Substitutions in a nanobody against a Micrococcales helix-turn-helix protein

Target, a helix-turn-helix protein from Micrococcales (possibly one domain of it): MARSRVSDADREFGQHLGEYLRDVRTSAKLSAQQVAEASSLSIDTVRSIETGRIKAPSFFTVAHIASALGLGLDQIRDAIEVRQAGRRS

Starting nanobody, numbered sequentially along the chain: QVQLQESGGGLVQAGGSLRLSCAVSGSIYRIINMGWYRQAPGKQREFVASISGGGLTNYRDSVKGRFTISRDNAKNTVYLQMNSLKPEDTAVYYCNAAVFLPSGPVSIYEYWGQGTQVTVSS

Folding the sequences together gives this model.
Amino acid sequence: MARSRVSDADREFGQHLGEYLRDVRTSAKLSAQQVAEASSLSIDTVRSIETGRIKAPSFFTVAHIASALGLGLDQIRDAIEVRQAGRRS
Amino acid sequence: QVQLQESGGGLVQAGGSLRLSCAVSGSIYRIINMGWYRQAPGKQREFVASISGGGLTNYRDSVKGRFTISRDNAKNTVYLQMNSLKPEDTAVYYCNAAVFLPSGPVSIYEYWGQGTQVTVSS
Repeated sequence: MARSRVSDADREFGQHLGEYLRDVRTSAKLSAQQVAEASSLSIDTVRSIETGRIKAPSFFTVAHIASALGLGLDQIRDAIEVRQAGRRS
Repeated sequence: QVQLQESGGGLVQAGGSLRLSCAVSGSIYRIINMGWYRQAPGKQREFVASISGGGLTNYRDSVKGRFTISRDNAKNTVYLQMNSLKPEDTAVYYCNAAVFLPSGPVSIYEYWGQGTQVTVSS
């Protein structure tokens, strides 16, 4: 089952990314549909990213969602790092 | 300290117009969302309009076409242009903001203004 530590790390990263994006979206009072339309993505794609079903969305996909939410990419990285550190403690 | 200050409320005849302003002061990193809520006596506070950091807007159905939310990024101020006012629009209007603070982009903080009275007479 090493399905490897890299594979497990990728899954964990995707979960943290999705959770953070959902938290920001809900704080922005935006529906998943609004974000999907603003990002030129399907609503199923937005939901799959938020739940972590898509573990490693493309850079362009993340950048479009970030733009729709008013986020910088550095904010996303920092938030994920905090979530990963807190998870291990 | 982050503070929200509403202005522009008052008494207006039905069919008239008002423009509410909400200025954000204090040290903020990024505004995620700003919006307006209202509360009439004896009723629950209700959503009116919002604008996200990326410029996406939402409106309560009963105000669509009459109210317009907008933002001046240079002044960290949000506006609610209220046209074709009706007596049922009478309420205290509250500004709300969700923001990141300079201490880090991880936690989202929510702030409310003190409210401004809008009274629409027939």

All structures and binding outcomes here were predicted computationally, and none was measured experimentally.

The first candidate carried V106S in the binder's CDR3, where valine had packed against target A79 and V82. It was predicted to bind more strongly than the starting design and became the parent. S106 lay against target Q75, D78 and A79, and its backbone hydrogen-bonded to target Y20. Binder A98 and I108 gained contacts with target S27 and D23, respectively, suggesting that the smaller residue let the loop settle against the helices.

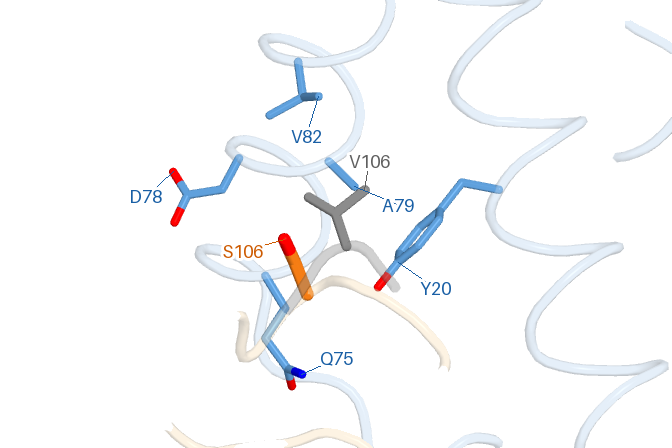
V106S near target Y20, Q75, D78, A79 and V82, with the old side chain gray, the new one orange and target residues blue. In every panel, a dashed line is a polar contact in that particular model; a bond that most other predictions lack is treated as absent in the text.

L56K replaced a CDR2 leucine that rested on target L30. Predicted affinity fell far below the parent's, and the model could not place the binder reliably. A charged side chain was probably a poor partner for this hydrophobic spot.

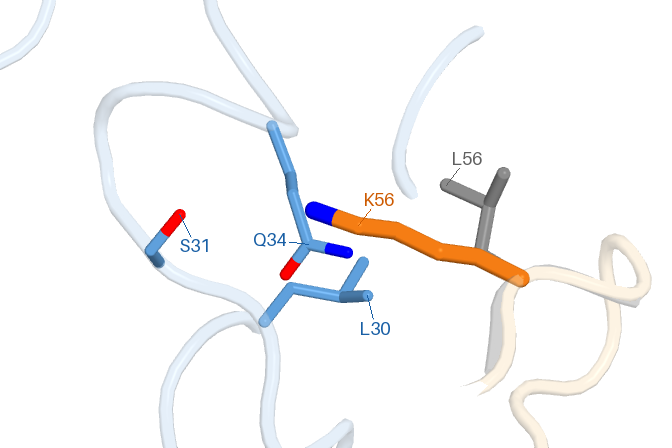
L56K overlaid on the parent's pose, near target L30, S31 and Q34.

In I32Q+S52R+L56P+I108V, CDR1 residue I32 had touched target S27 and A28, S52 and L56 had touched target L30, and I108 had touched target D23, V24 and S27. The candidate was expected to grip much more loosely than the parent. No dependable pose emerged, and no single substitution could be blamed.

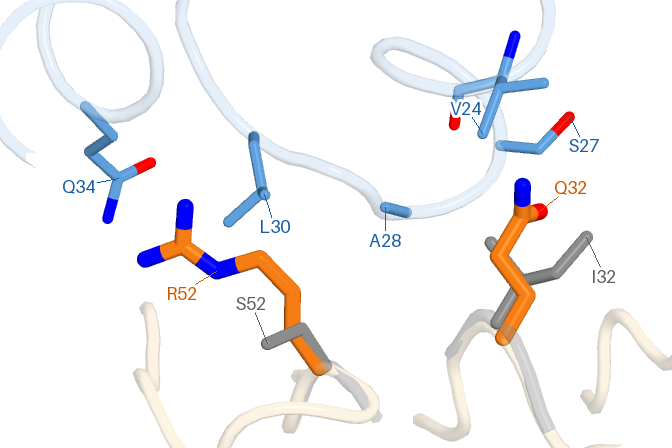
I32Q and S52R overlaid on the parent's pose, near target V24, S27, A28 and L30.

S50T altered a CDR2 serine lying against target K29. It made essentially no difference to predicted binding and was not retained at this point. Threonine kept the contact, so there appeared to be room for an extra methyl group.

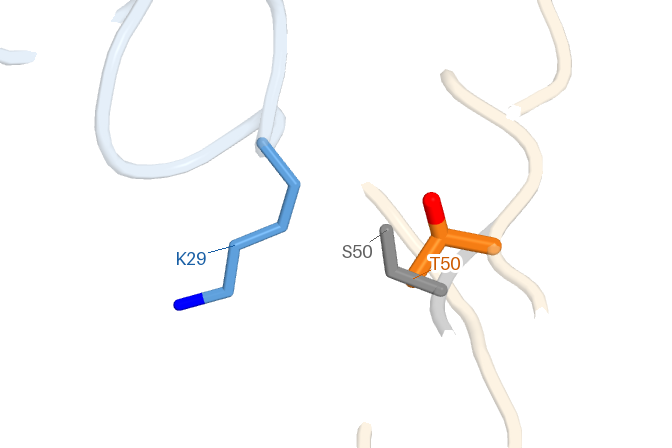
S50T beside target K29.

I108V shortened the CDR3 side chain that spanned target D23, V24 and S27. The nanobody became a weaker binder in the prediction. Valine reached only S27, while binder A98 lost its contact with that residue and binder S106 lost its bond to target Y20. Isoleucine's extra reach probably helped to seat the whole loop.

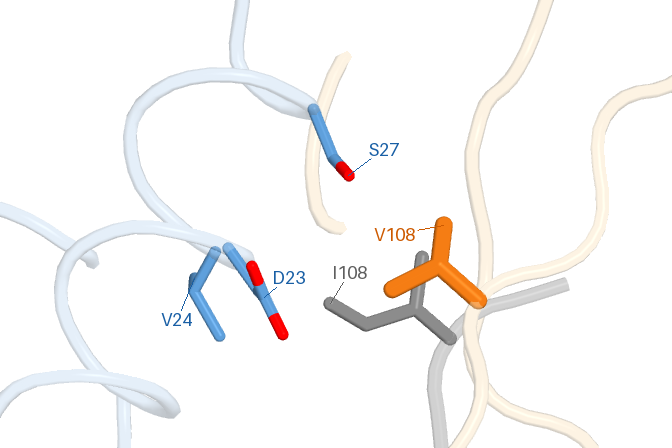
I108V beside target D23, V24 and S27.

N33D+S50P+S52R+L56N changed CDR1 residue N33, which met target A28 and K29, along with the CDR2 contacts to target K29 (S50) and L30 (S52 and L56). This candidate was predicted to bind far more weakly than the parent and had no reliable pose. New charges, a proline or the lost leucine could each have disturbed the fit on this target loop.

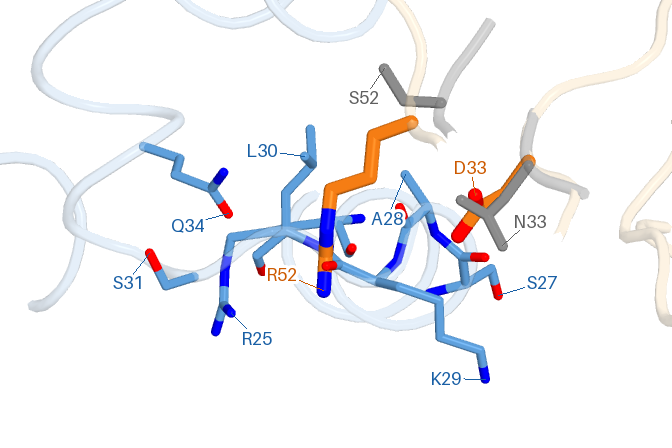
S52R and N33D overlaid on the parent's pose, near target A28, K29 and L30.

N33V+S50K+L56H+S106Y altered three residues facing target A28, K29 and L30, plus the serine that contacted target Y20, Q75, D78 and A79. Computed affinity was greatly diminished, and the binding position was uncertain. A lysine facing target K29 and a bulky ring at binder position 106 were plausible but unseparated causes.

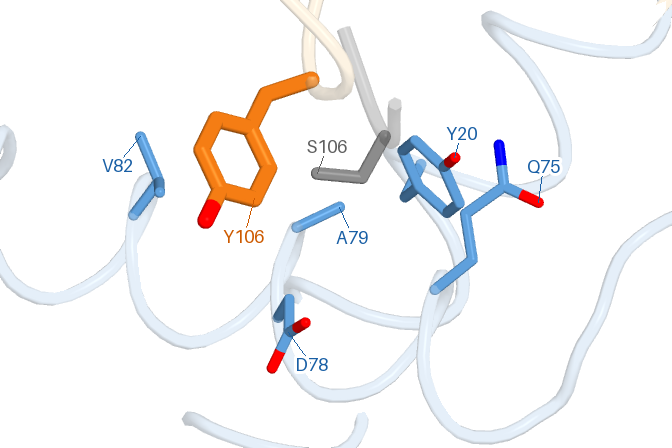
S106Y near target Y20, Q75, D78, A79 and V82.

In Y29F+L56S+F100V+P105Q, binder Y29, L56 and F100 had packed on target Q75, L30 and L71, respectively, and the P105 backbone had hydrogen-bonded to target Q75. The modelled grip was much looser than the parent's, with no settled pose. Shrinking two hydrophobic side chains may have contributed, although neither change was tested alone.

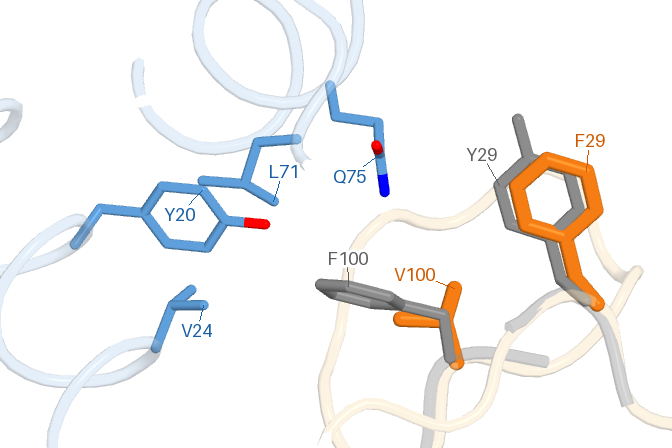
F100V and Y29F overlaid on the parent's pose, near target Y20, V24, L71 and Q75.

N33F put a ring where asparagine had touched target A28 and K29. It left predicted binding about the same, and the parent was kept. Phenylalanine held both contacts. The backbone bond of binder P105 moved from target Q75 to Y20, and binder I32 and A98 left target S27, so gains and losses may have cancelled.

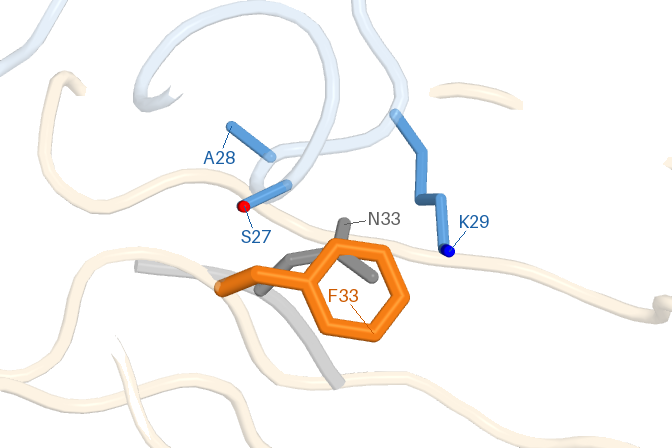
N33F beside target S27, A28 and K29.

N58D+F100L changed a CDR2 asparagine that hydrogen-bonded to target Q34 and the K29 backbone, and the phenylalanine on target L71. The nanobody became a far weaker binder by prediction and could not be placed with confidence. Aspartate cannot donate a hydrogen bond to a backbone carbonyl, but the loss of the ring might equally have mattered.

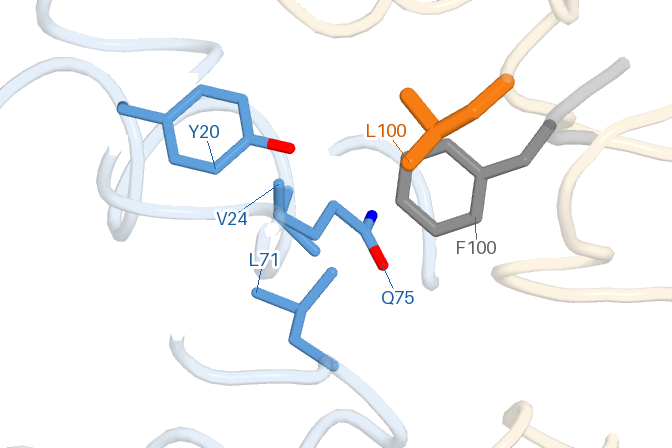
F100L near target Y20, V24, L71 and Q75.

L56I exchanged the leucine on target L30 for its isomer. This candidate was predicted to bind about as strongly as the parent and was not adopted. Isoleucine still packed on L30, although contacts elsewhere rearranged. Taken with L56K, this suggested that hydrophobic character mattered more here than exact shape.

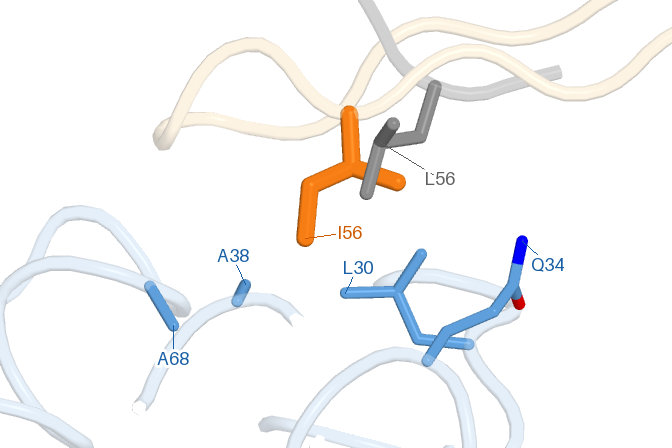
L56I near target L30, Q34, A38 and A68.

F100L+I108L altered the CDR3 residues on target L71 and on target D23, V24 and S27, respectively. Predicted affinity dropped sharply from the parent's. L100 only grazed target Y20, L71 and Q75, L108 no longer reached target D23, and binder N58 lost its bond to target Q34. The leucines apparently fitted less well, though their separate effects were unknown.

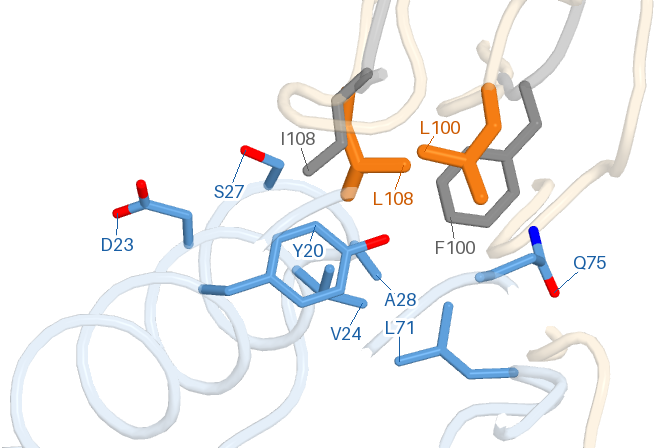
I108L and F100L near target Y20, D23, V24, S27, L71 and Q75.

S52F enlarged the CDR2 serine that touched target L30. The binder was expected to hold the target far more loosely than the parent did, and no credible pose was found. The ring probably lacked room, which would also fit the earlier results with arginine here.

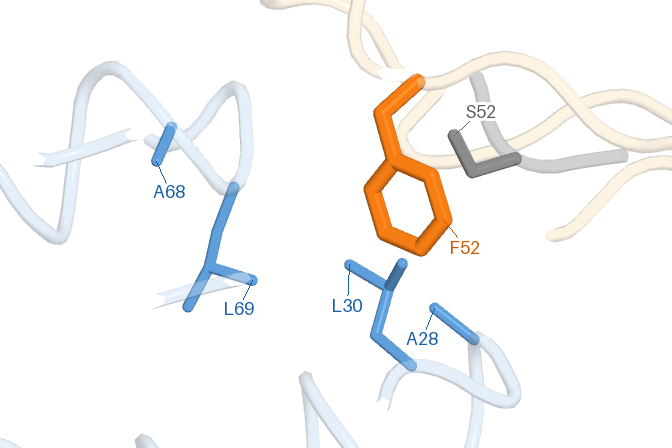
S52F near target A28, L30, A68 and L69.

S50E introduced an acid where serine had packed against target K29. It made predicted binding much weaker and left the pose undetermined. Although a salt bridge was conceivable, the site seemed to suit only small, neutral side chains such as serine and threonine.

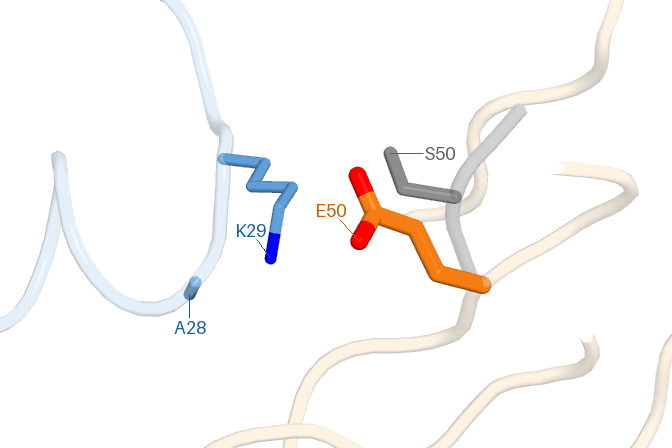
S50E beside target A28 and K29.

S50T+G54V altered the serine on target K29 and a CDR2 glycine with no consistent target contact. The nanobody became a tighter binder in the prediction, and this candidate became the parent. T50 stayed on K29, while V54 brushed target residues S67 to G70. Since S50T alone had been neutral, G54V probably supplied the gain, though such faint contacts did not fully explain it.

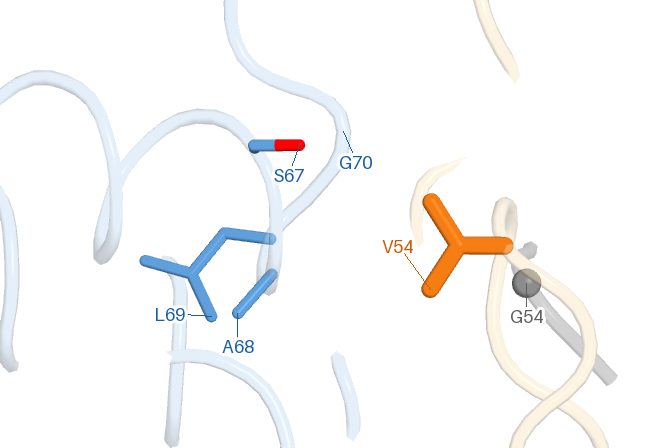
G54V near target S67, A68, L69 and G70.

In N33V+F100M, N33 had packed on target A28 and K29 and hydrogen-bonded to the A28 backbone, while F100 had touched target L71 and Q75. The candidate was predicted to bind more weakly than the new parent. V33 kept the packing without the bond, and M100 touched only L71. Binder S106 and I108 also lost contacts. Either substitution could have been responsible.

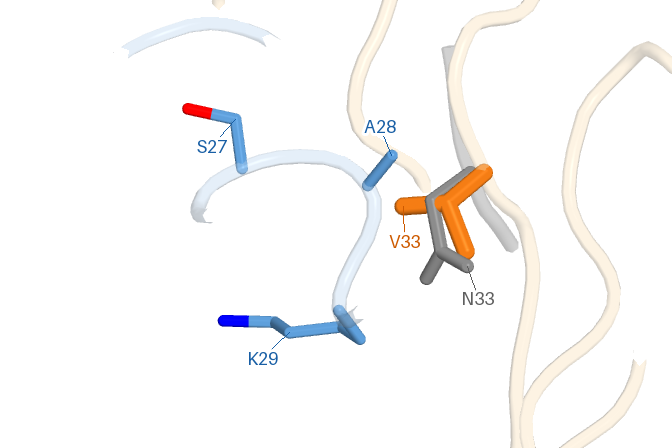
N33V beside target S27, A28 and K29.

In Y29P+R30K+S52K+I108L, binder Y29 had packed on target Q75, and R30 had hydrogen-bonded to Q75 and the target's G70 backbone. S52 had touched target L30, and I108 target D23, V24 and S27. Computed affinity fell steeply, with no trustworthy pose. Lysine at binder position 52 fitted the pattern of crowding there, but its effect was not isolated.

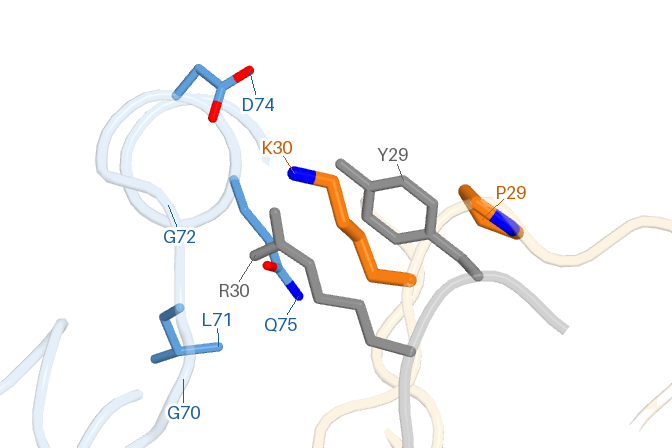
R30K and Y29P near target G70, L71, D74 and Q75.

R30S+I32Y+S52A+A98N replaced the arginine bonded to target G70 and Q75, the isoleucine on target S27 and A28, the serine on target L30, and an alanine grazing target S27. The candidate was predicted to grip more tightly than the parent and replaced it. In a shifted pose, S30 kept a bond to target Q75, and Y32 hydrogen-bonded to target Y20 while packing on Y20, V24 and L71. A52 only brushed target A28 and L30. N98 packed on target S27, to which N33 now hydrogen-bonded. Framework residues Y37 and F47 took over target K29 from N33 and T50. Tyrosine's fit in a hydrophobic patch was a plausible contributor, but no substitution could be credited alone.

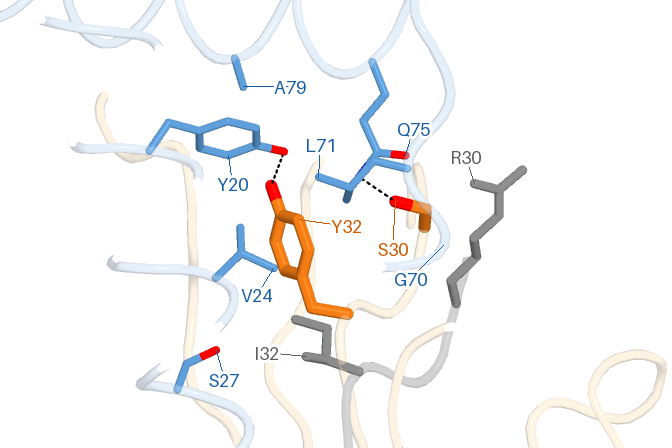
I32Y and R30S near target Y20, V24, S27, G70, L71 and Q75.

That candidate, carrying R30S+I32Y+S50T+S52A+G54V+A98N+V106S, was the best overall. It had a confidently modelled interface and was predicted to bind far more strongly than the starting nanobody.

Final sequence: QVQLQESGGGLVQAGGSLRLSCAVSGSIYSIYNMGWYRQAPGKQREFVATIAGVGLTNYRDSVKGRFTISRDNAKNTVYLQMNSLKPEDTAVYYCNANVFLPSGPSSIYEYWGQGTQVTVSS

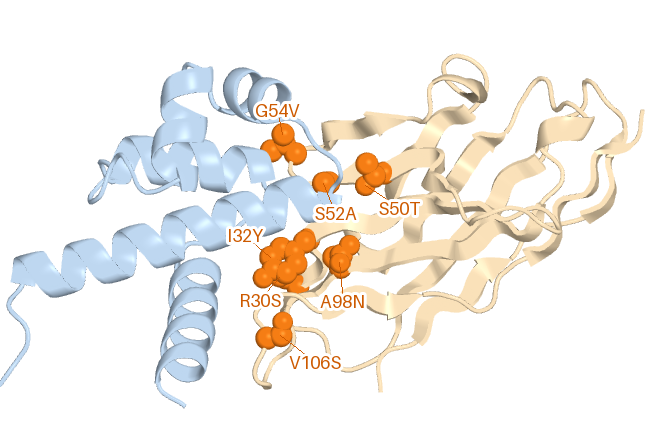
The final complex, with the target pale blue, the binder pale orange and side chains that differ from the start shown as orange spheres.

On the target's helices, the predictions favored isoleucine at binder position 108 against target D23 and V24, and serine over valine at 106. The best design also placed an aromatic hydrogen-bonder, Y32, on target Y20, V24 and L71, and F100 on target Q75, D78 and A79. Its polar residues S30, N33 and S107 bonded to target Q75, S27 and R83, respectively.

Around target A28 to L30, the predictions favored small, neutral side chains at binder positions 50 and 52 and leucine or isoleucine at 56. Valine was preferred at 54, where it ultimately packed on target A68 and formed a backbone hydrogen bond with it. Binder N58 bonded to the backbone of target K29, whose side chain was best left to Y37 and F47.

The predictions disfavored glutamate at binder position 50, bulk at 52, lysine at 56 and shortening of I108. Every candidate that replaced F100 also fared worse, although each carried other substitutions.